# Nanobody swaps against a flavin reductase

The target, a flavin reductase from Betaproteobacteria: MRHDHDIVEHAWHHHHEIPQAPGDFRRALGCFATGVTVVTTVDGDGRRIGLTANSFSSVSIDPPLILWSLARRSPSLSAFEHCRFFAVNVLAGSQQAICTRFATPIDDRFSGVDTVDGQGGVPLISGALAQFECENEIVHAGGDHAIFIGRVNRFRWREQVPLVFCMGALRELDTNRQER

The starting nanobody: QVQLQESGGGLVQAGGSLRLSCAASGGDNRFRFMAWFRQAPGKAREFAAGISRSGSIIDYEDSVKGRFTISRDNAKNTMYLQMNSLKPEDTAVYYCAARYPVIEDKLRDIENFRYWGKGTQVTVSS

The site on the target comprises a strand running from E135 to A141, the helical residues E81 and H82, and the loop residues R72, C83 and R84. The nanobody meets it with its CDR1 and CDR3 loops. Residues are numbered sequentially along each chain, not by an antibody scheme.

Every structure and outcome here is computed, and none has been measured. Each mutant is built on and compared with the baseline, the best design up to that point.

## R30→K/Y100→D

Q: How does the binder fare with lysine at CDR1 position 30 and aspartate at CDR3 position 100?

A: It scores far below the baseline. R30 sits near the like charge of target R84, and Y100 rests against target C83 and R84. The mutant has no reliable pose to compare. Lysine keeps the charge while aspartate gives up a broad ring, which makes Y100→D the likelier cause, though neither swap is isolated.

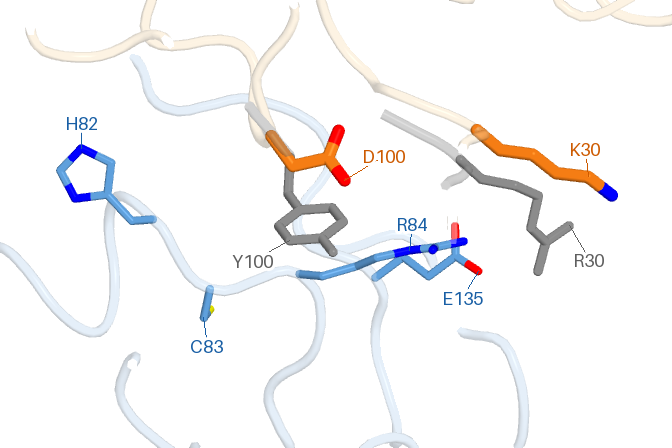
R30→K/Y100→D near target H82, C83, R84 and E135, with old side chains gray, new ones orange and target residues blue. Here and below, any dashes link polar atoms that lie close in one sampled model; only those that persist from model to model count as bonds in the text.

## R32→N

Q: What happens when CDR1 trades R32 for a neutral amide?

A: The mutant ranks better and becomes the baseline. R32 forms salt bridges with target E135 and E137 but also lies close to target R151. N32 instead hydrogen-bonds to the backbone of target N136. Relief from repulsion may outweigh the lost bridges, since arginine in this spot faces both kinds of charge.

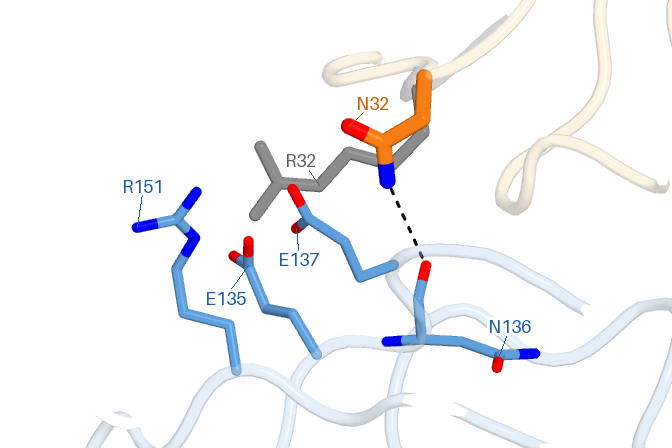
R32→N beside target E135, N136, E137 and R151.

## E104→F

Q: How does an aromatic ring do at CDR3 position 104?

A: It ranks lower, and E104 stays. Both residues lie against target I138 and H140 and make a backbone hydrogen bond with target V139. Phenylalanine loses glutamate's hydrogen bond to H140, and its rigid ring apparently offers too little in return.

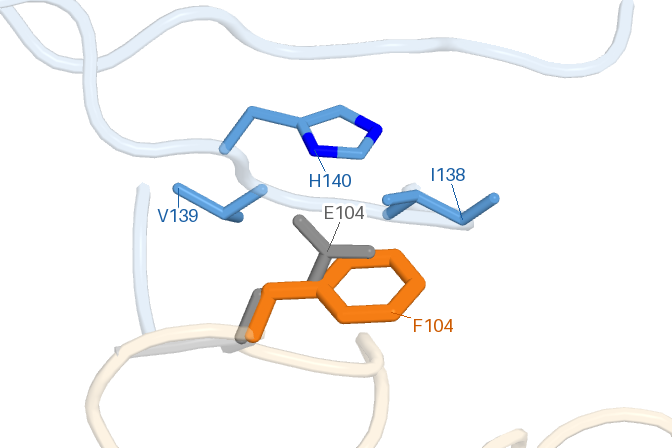
E104→F with target I138, V139 and H140.

## S56→D/R114→N

Q: What follows from aspartate at CDR2 position 56 and asparagine at CDR3 position 114?

A: The pair scores far below the baseline and is dropped. S56 has no lasting contact with the target, whereas R114 leans on target H82. No dependable pose emerges. A shorter side chain may fail to reach H82, but the added negative charge could also matter.

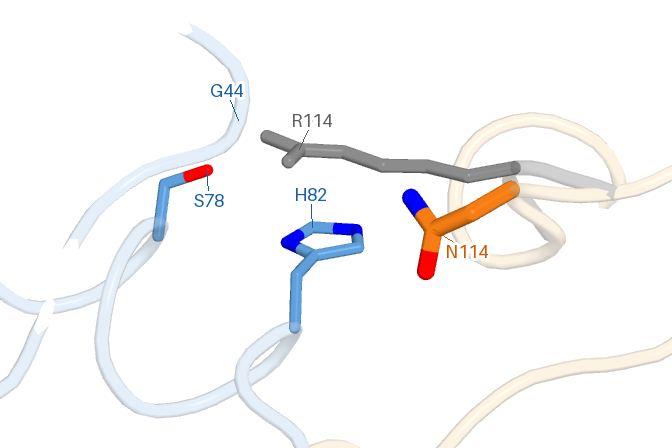
R114→N laid onto the earlier design's pose, with target G44, S78 and H82.

## V102→L

Q: Where does a slightly larger hydrophobic residue at CDR3 position 102 leave the design?

A: Leucine ranks worse, so valine remains. Each pairs its backbone with target E137 and V139 and touches target I138, so the contacts do not explain the drop. Valine branches at its beta carbon and favors extended backbones, which may suit this strand-like pairing.

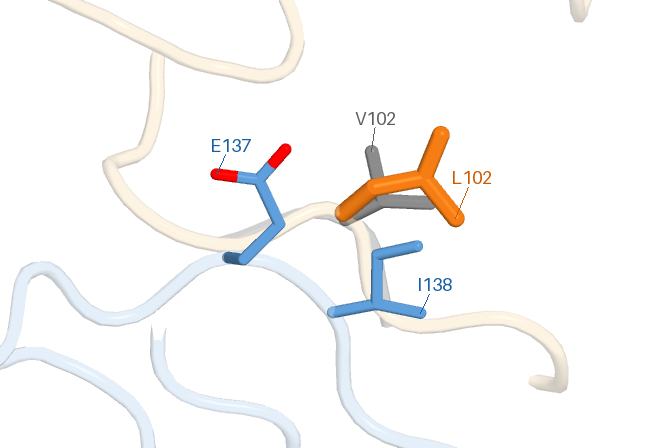
V102→L next to target E137 and I138.

## Y100→Q

Q: What does glutamine do in place of the CDR3 tyrosine at 100?

A: This mutant ranks far lower and is set aside. Y100 covers target C83 and R84, and with glutamine the complex cannot be placed with confidence. Because the swap comes alone, it shows that this position matters. A flat ring can lie along an arginine side chain in a way a flexible amide probably cannot match.

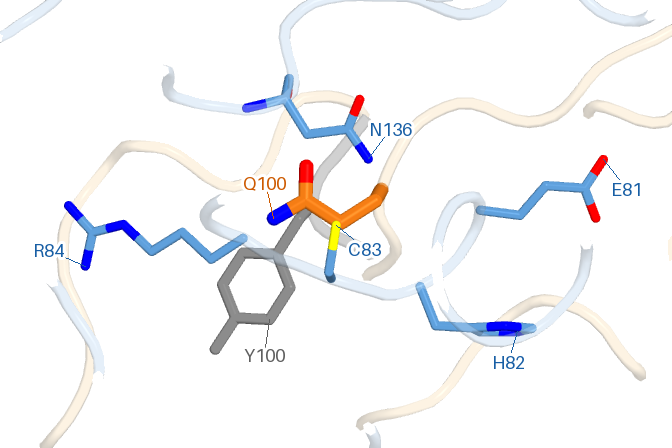
Y100→Q laid onto the earlier design's pose, near target H82, C83 and R84.

## E104→L/N112→K

Q: How do leucine at 104 and lysine at 112, both in CDR3, compare with the baseline?

A: Together they score above it, and both are carried forward. L104 keeps the contacts with target I138 and H140 and the backbone bond to V139, though not the hydrogen bond to H140. N112 only grazes target E81 and H82, while K112 forms a salt bridge with E81. Binder K106 gives up its own bridge to E81 and no longer sits near the like charge of target R72.

Phenylalanine at 104 keeps the same contacts yet ranks lower, so hydrophobicity alone seems insufficient. Leucine's shape, the rearranged charges or both could account for the gain.

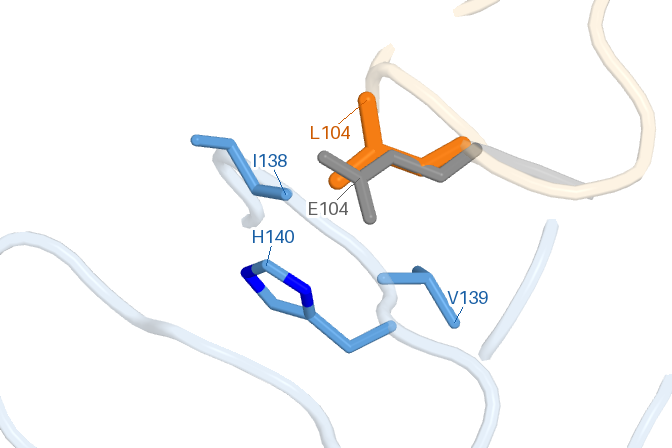
E104→L against target I138, V139 and H140.

## S54→D/R99→A/I110→E

Q: What comes of one CDR2 swap and two CDR3 swaps that all make the binder more negative?

A: The mutant ranks higher and takes over as the baseline. None of these positions holds a steady target contact before or after. Elsewhere, binder E111 gains a hydrogen bond from its backbone to target H82. The swaps may act indirectly, through loop shape or overall charge, and none can be credited separately.

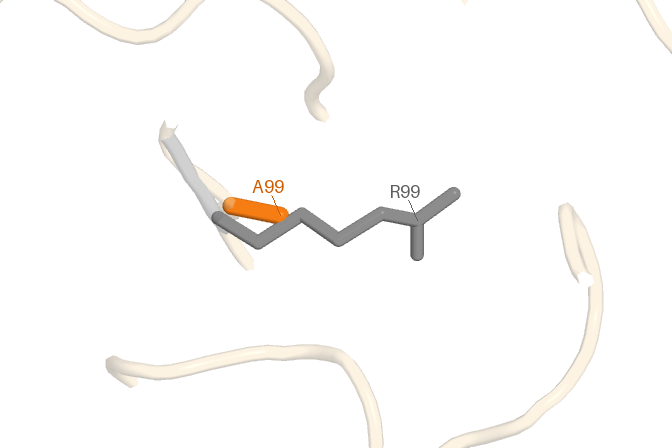
R99→A, with no target residue close enough to be drawn.

## P101→E/R114→S

Q: How does CDR3 respond to glutamate at 101 and serine at 114?

A: The result scores far below the baseline, which stands. P101 nestles among target E81, N136 and V139, while R114 rests on target H82 and hydrogen-bonds to its backbone. The mutant's placement is uncertain. Glutamate would bring a like charge toward E81 and serine would shorten the reach to H82, so either could be responsible.

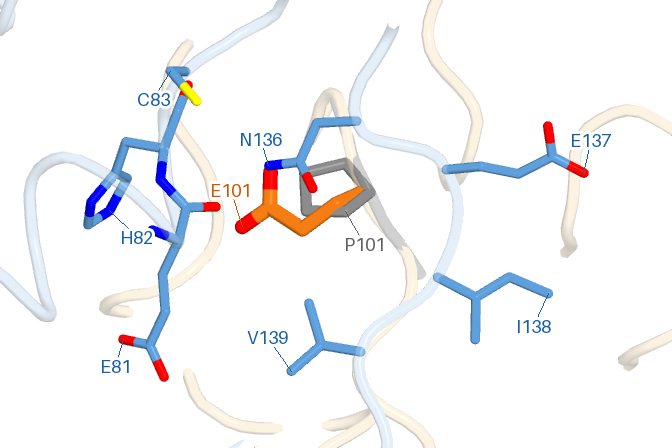
P101→E laid onto the earlier design's pose, among target E81, N136, E137 and V139.

## N29→S

Q: What is the effect of a smaller polar residue at CDR1 position 29?

A: It ranks about level with the baseline, and N29 is retained. Asparagine just brushes target R84, and serine makes no steady contact. Binder R30 picks up a salt bridge with target E135 without a clear benefit. Position 29 appears peripheral.

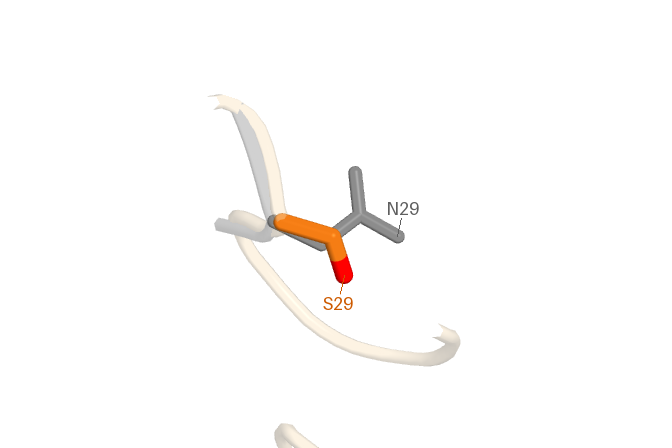
N29→S, with no target residue near enough to appear.

## P101→H/V102→I

Q: What happens with histidine and isoleucine side by side in CDR3?

A: They rank far worse and are not kept. H101 hydrogen-bonds to target N136 and the backbone of E81, and touches H82 and E137, but lacks proline's contact with V139. I102 preserves the backbone pairing and touches target I138.

Around them, binder N32 switches from target N136 to E137, Y100 leaves target C83, and E111 loses its bond to target H82. Binder K106 regains target E81, while R30 approaches the like charge of target R151. The new bonds seem to come at the cost of the surrounding fit, perhaps because proline no longer restrains the loop.

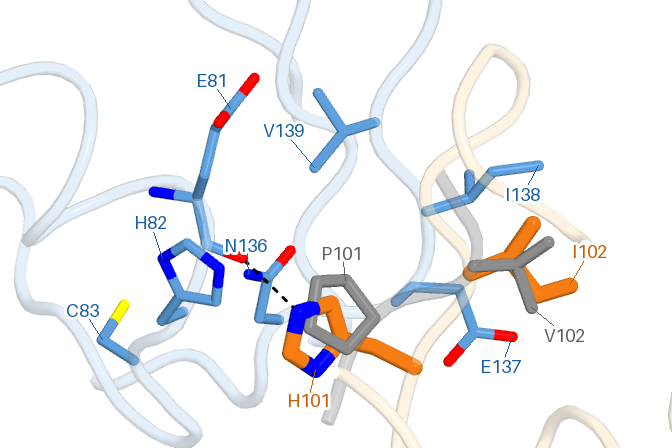
P101→H/V102→I with target E81, H82, N136, E137, I138 and V139.

## D28→Y/Y100→L/L104→R

Q: How does the design do with tyrosine at CDR1 position 28, plus leucine at 100 and arginine at 104 in CDR3?

A: It falls far below the baseline, and all three swaps are discarded. Y28 lies on target R84 and F85 and hydrogen-bonds to E135, but forfeits D28's salt bridge to R84. L100 still touches target C83 and R84, without a ring. R104 retains target V139 and H140 but loses I138, which binder V102 now touches. Binder R30 bridges to target E135 while nearing R151. Any of the three swaps could contribute to the drop.

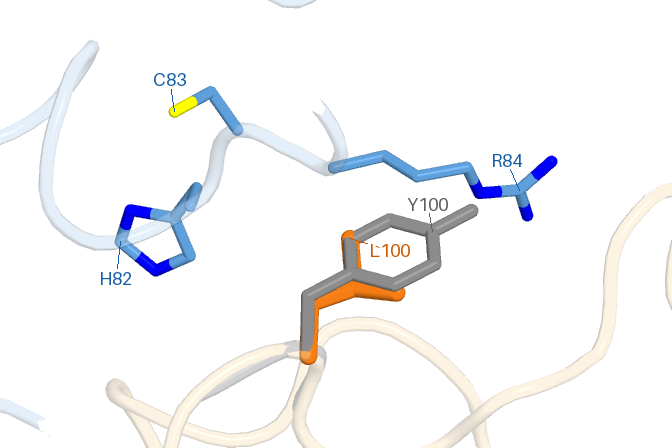
Y100→L beside target H82, C83 and R84.

## R30→T/P101→T/V102→F

Q: What do threonines at CDR1 position 30 and CDR3 position 101 do alongside phenylalanine at 102?

A: The combination ranks far lower and yields no trustworthy pose, so the baseline holds. R30→T removes a like charge near target R84, which might be expected to help. The other swaps replace the proline against target V139 and the valine paired with the target strand. Disturbing that stretch is a plausible, unproven cause.

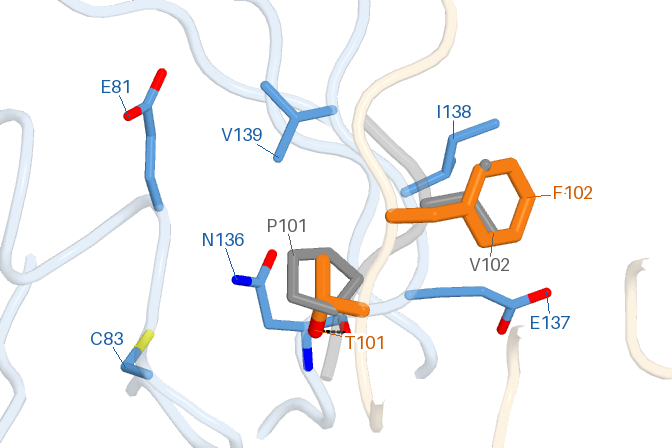
P101→T/V102→F near target E81, N136, E137, I138 and V139.

## N29→Q/D105→F

Q: Where do glutamine at CDR1 position 29 and phenylalanine at CDR3 position 105 land?

A: They score below the baseline and go no further. Q29 loses a faint contact with target R84. D105 forms a salt bridge with target R72 and touches A141, whereas F105 spreads across R72, V139, H140 and A141. Binder R30 and K106 gain bridges to target E135 and E81, respectively. Since position 29 tolerates serine, the lost pairing with R72 is the likelier cost, despite the broader packing.

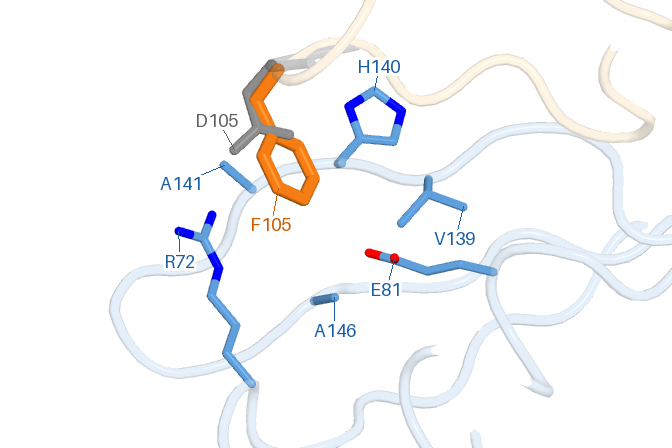
D105→F with target R72, V139, H140 and A141.

## V102→N

Q: How does a polar side chain of similar size fare at CDR3 position 102?

A: Asparagine ranks far worse, and valine stays. The backbone bonds to target E137 and V139 survive, but binder P101 shifts from target E81 toward I138, and K112 stops packing against E81. Like leucine, asparagine lacks beta branching, and it is polar too, so it may hold this segment less well. Isoleucine, which has that branching, is never tested alone.

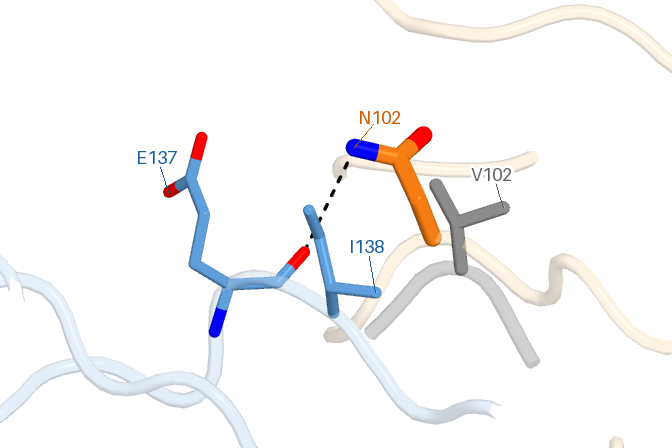
V102→N next to target E137 and I138.

## D54→T/R108→E/K112→N

Q: What results from threonine at CDR2 position 54, with glutamate at 108 and asparagine at 112 in CDR3?

A: This mutant scores far below the baseline and is left behind, with no convincing pose. D54 and R108 make no steady target contact, but K112 lies against target E81 and forms a salt bridge with it. Losing that bridge may hurt, although earlier baselines dock with N112, so the other swaps or the altered surroundings probably matter too.

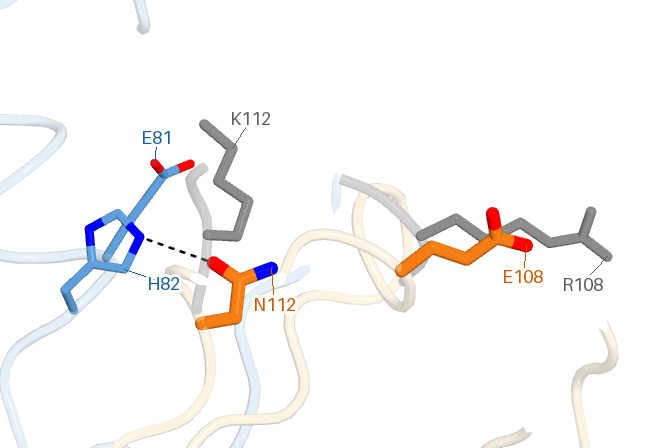
R108→E/K112→N with target E81 and H82.

## N32→Y

Q: What does a large aromatic residue do at CDR1 position 32?

A: It scores on a par with the baseline, which keeps N32. Tyrosine trades the bond to the backbone of target N136 for one to E135, and lies across E135, N136 and E137. Binder R30 also bridges to E135. Both residues are neutral hydrogen bonders, which fits the idea that charge matters more than size near target R151.

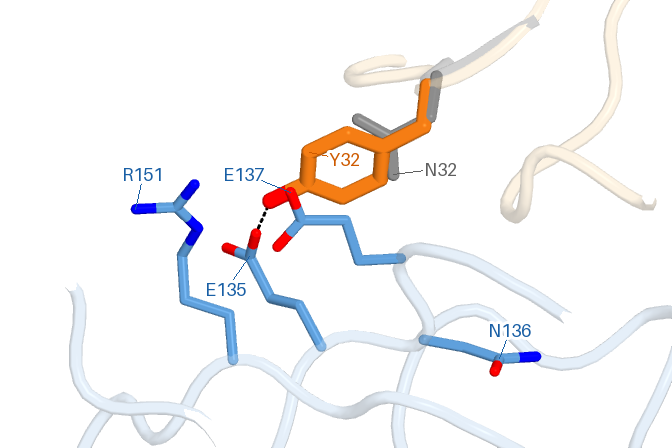
N32→Y beside target E135, N136, E137 and R151.

## The resulting design

The best design overall carries R32→N/S54→D/R99→A/E104→L/I110→E/N112→K. It ranks far above the start, and its interface is predicted with confidence.

Its sequence: QVQLQESGGGLVQAGGSLRLSCAASGGDNRFNFMAWFRQAPGKAREFAAGISRDGSIIDYEDSVKGRFTISRDNAKNTMYLQMNSLKPEDTAVYYCAAAYPVILDKLRDEEKFRYWGKGTQVTVSS

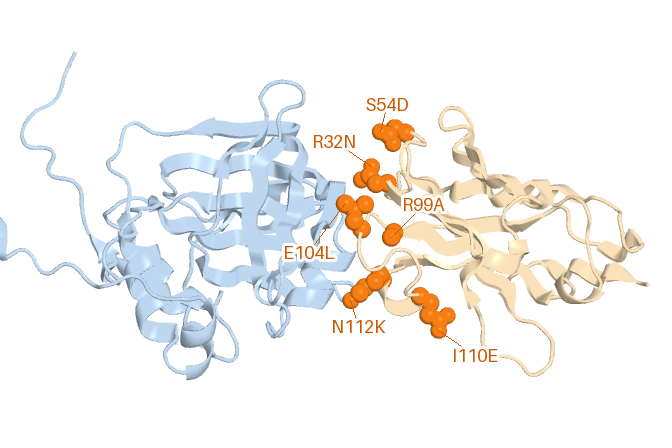
The whole final complex, with the target pale blue, the binder pale orange and side chains that differ from the start as orange spheres.

## What this target wants from a binder

The predictions favor a CDR3 that pairs its backbone with target E137 and V139 through binder positions 102 and 104. Single swaps support valine at 102 and tyrosine at 100, the latter lying over target C83 and R84. Proline at 101 and leucine at 104 are favored too, though that evidence comes from combined swaps. I103 rests on target E81 and V139 but is never varied.

Around this core, the predictions favor complementary charges, with binder D28 facing target R84, D105 facing R72 and K112 facing E81. The long side chain of binder R114 reaches target H82. These preferences are also inferred from combined swaps. Position 32 does best with a neutral hydrogen bonder, either asparagine or tyrosine.

Choices to avoid are arginine at 32, glutamine at 100, leucine or asparagine at 102, and phenylalanine at 104. Every mutant that replaces Y100, P101, V102 or R114 ranks lower, even when it adds contacts, so the predictions favor preserving the fit of this loop over enlarging its footprint.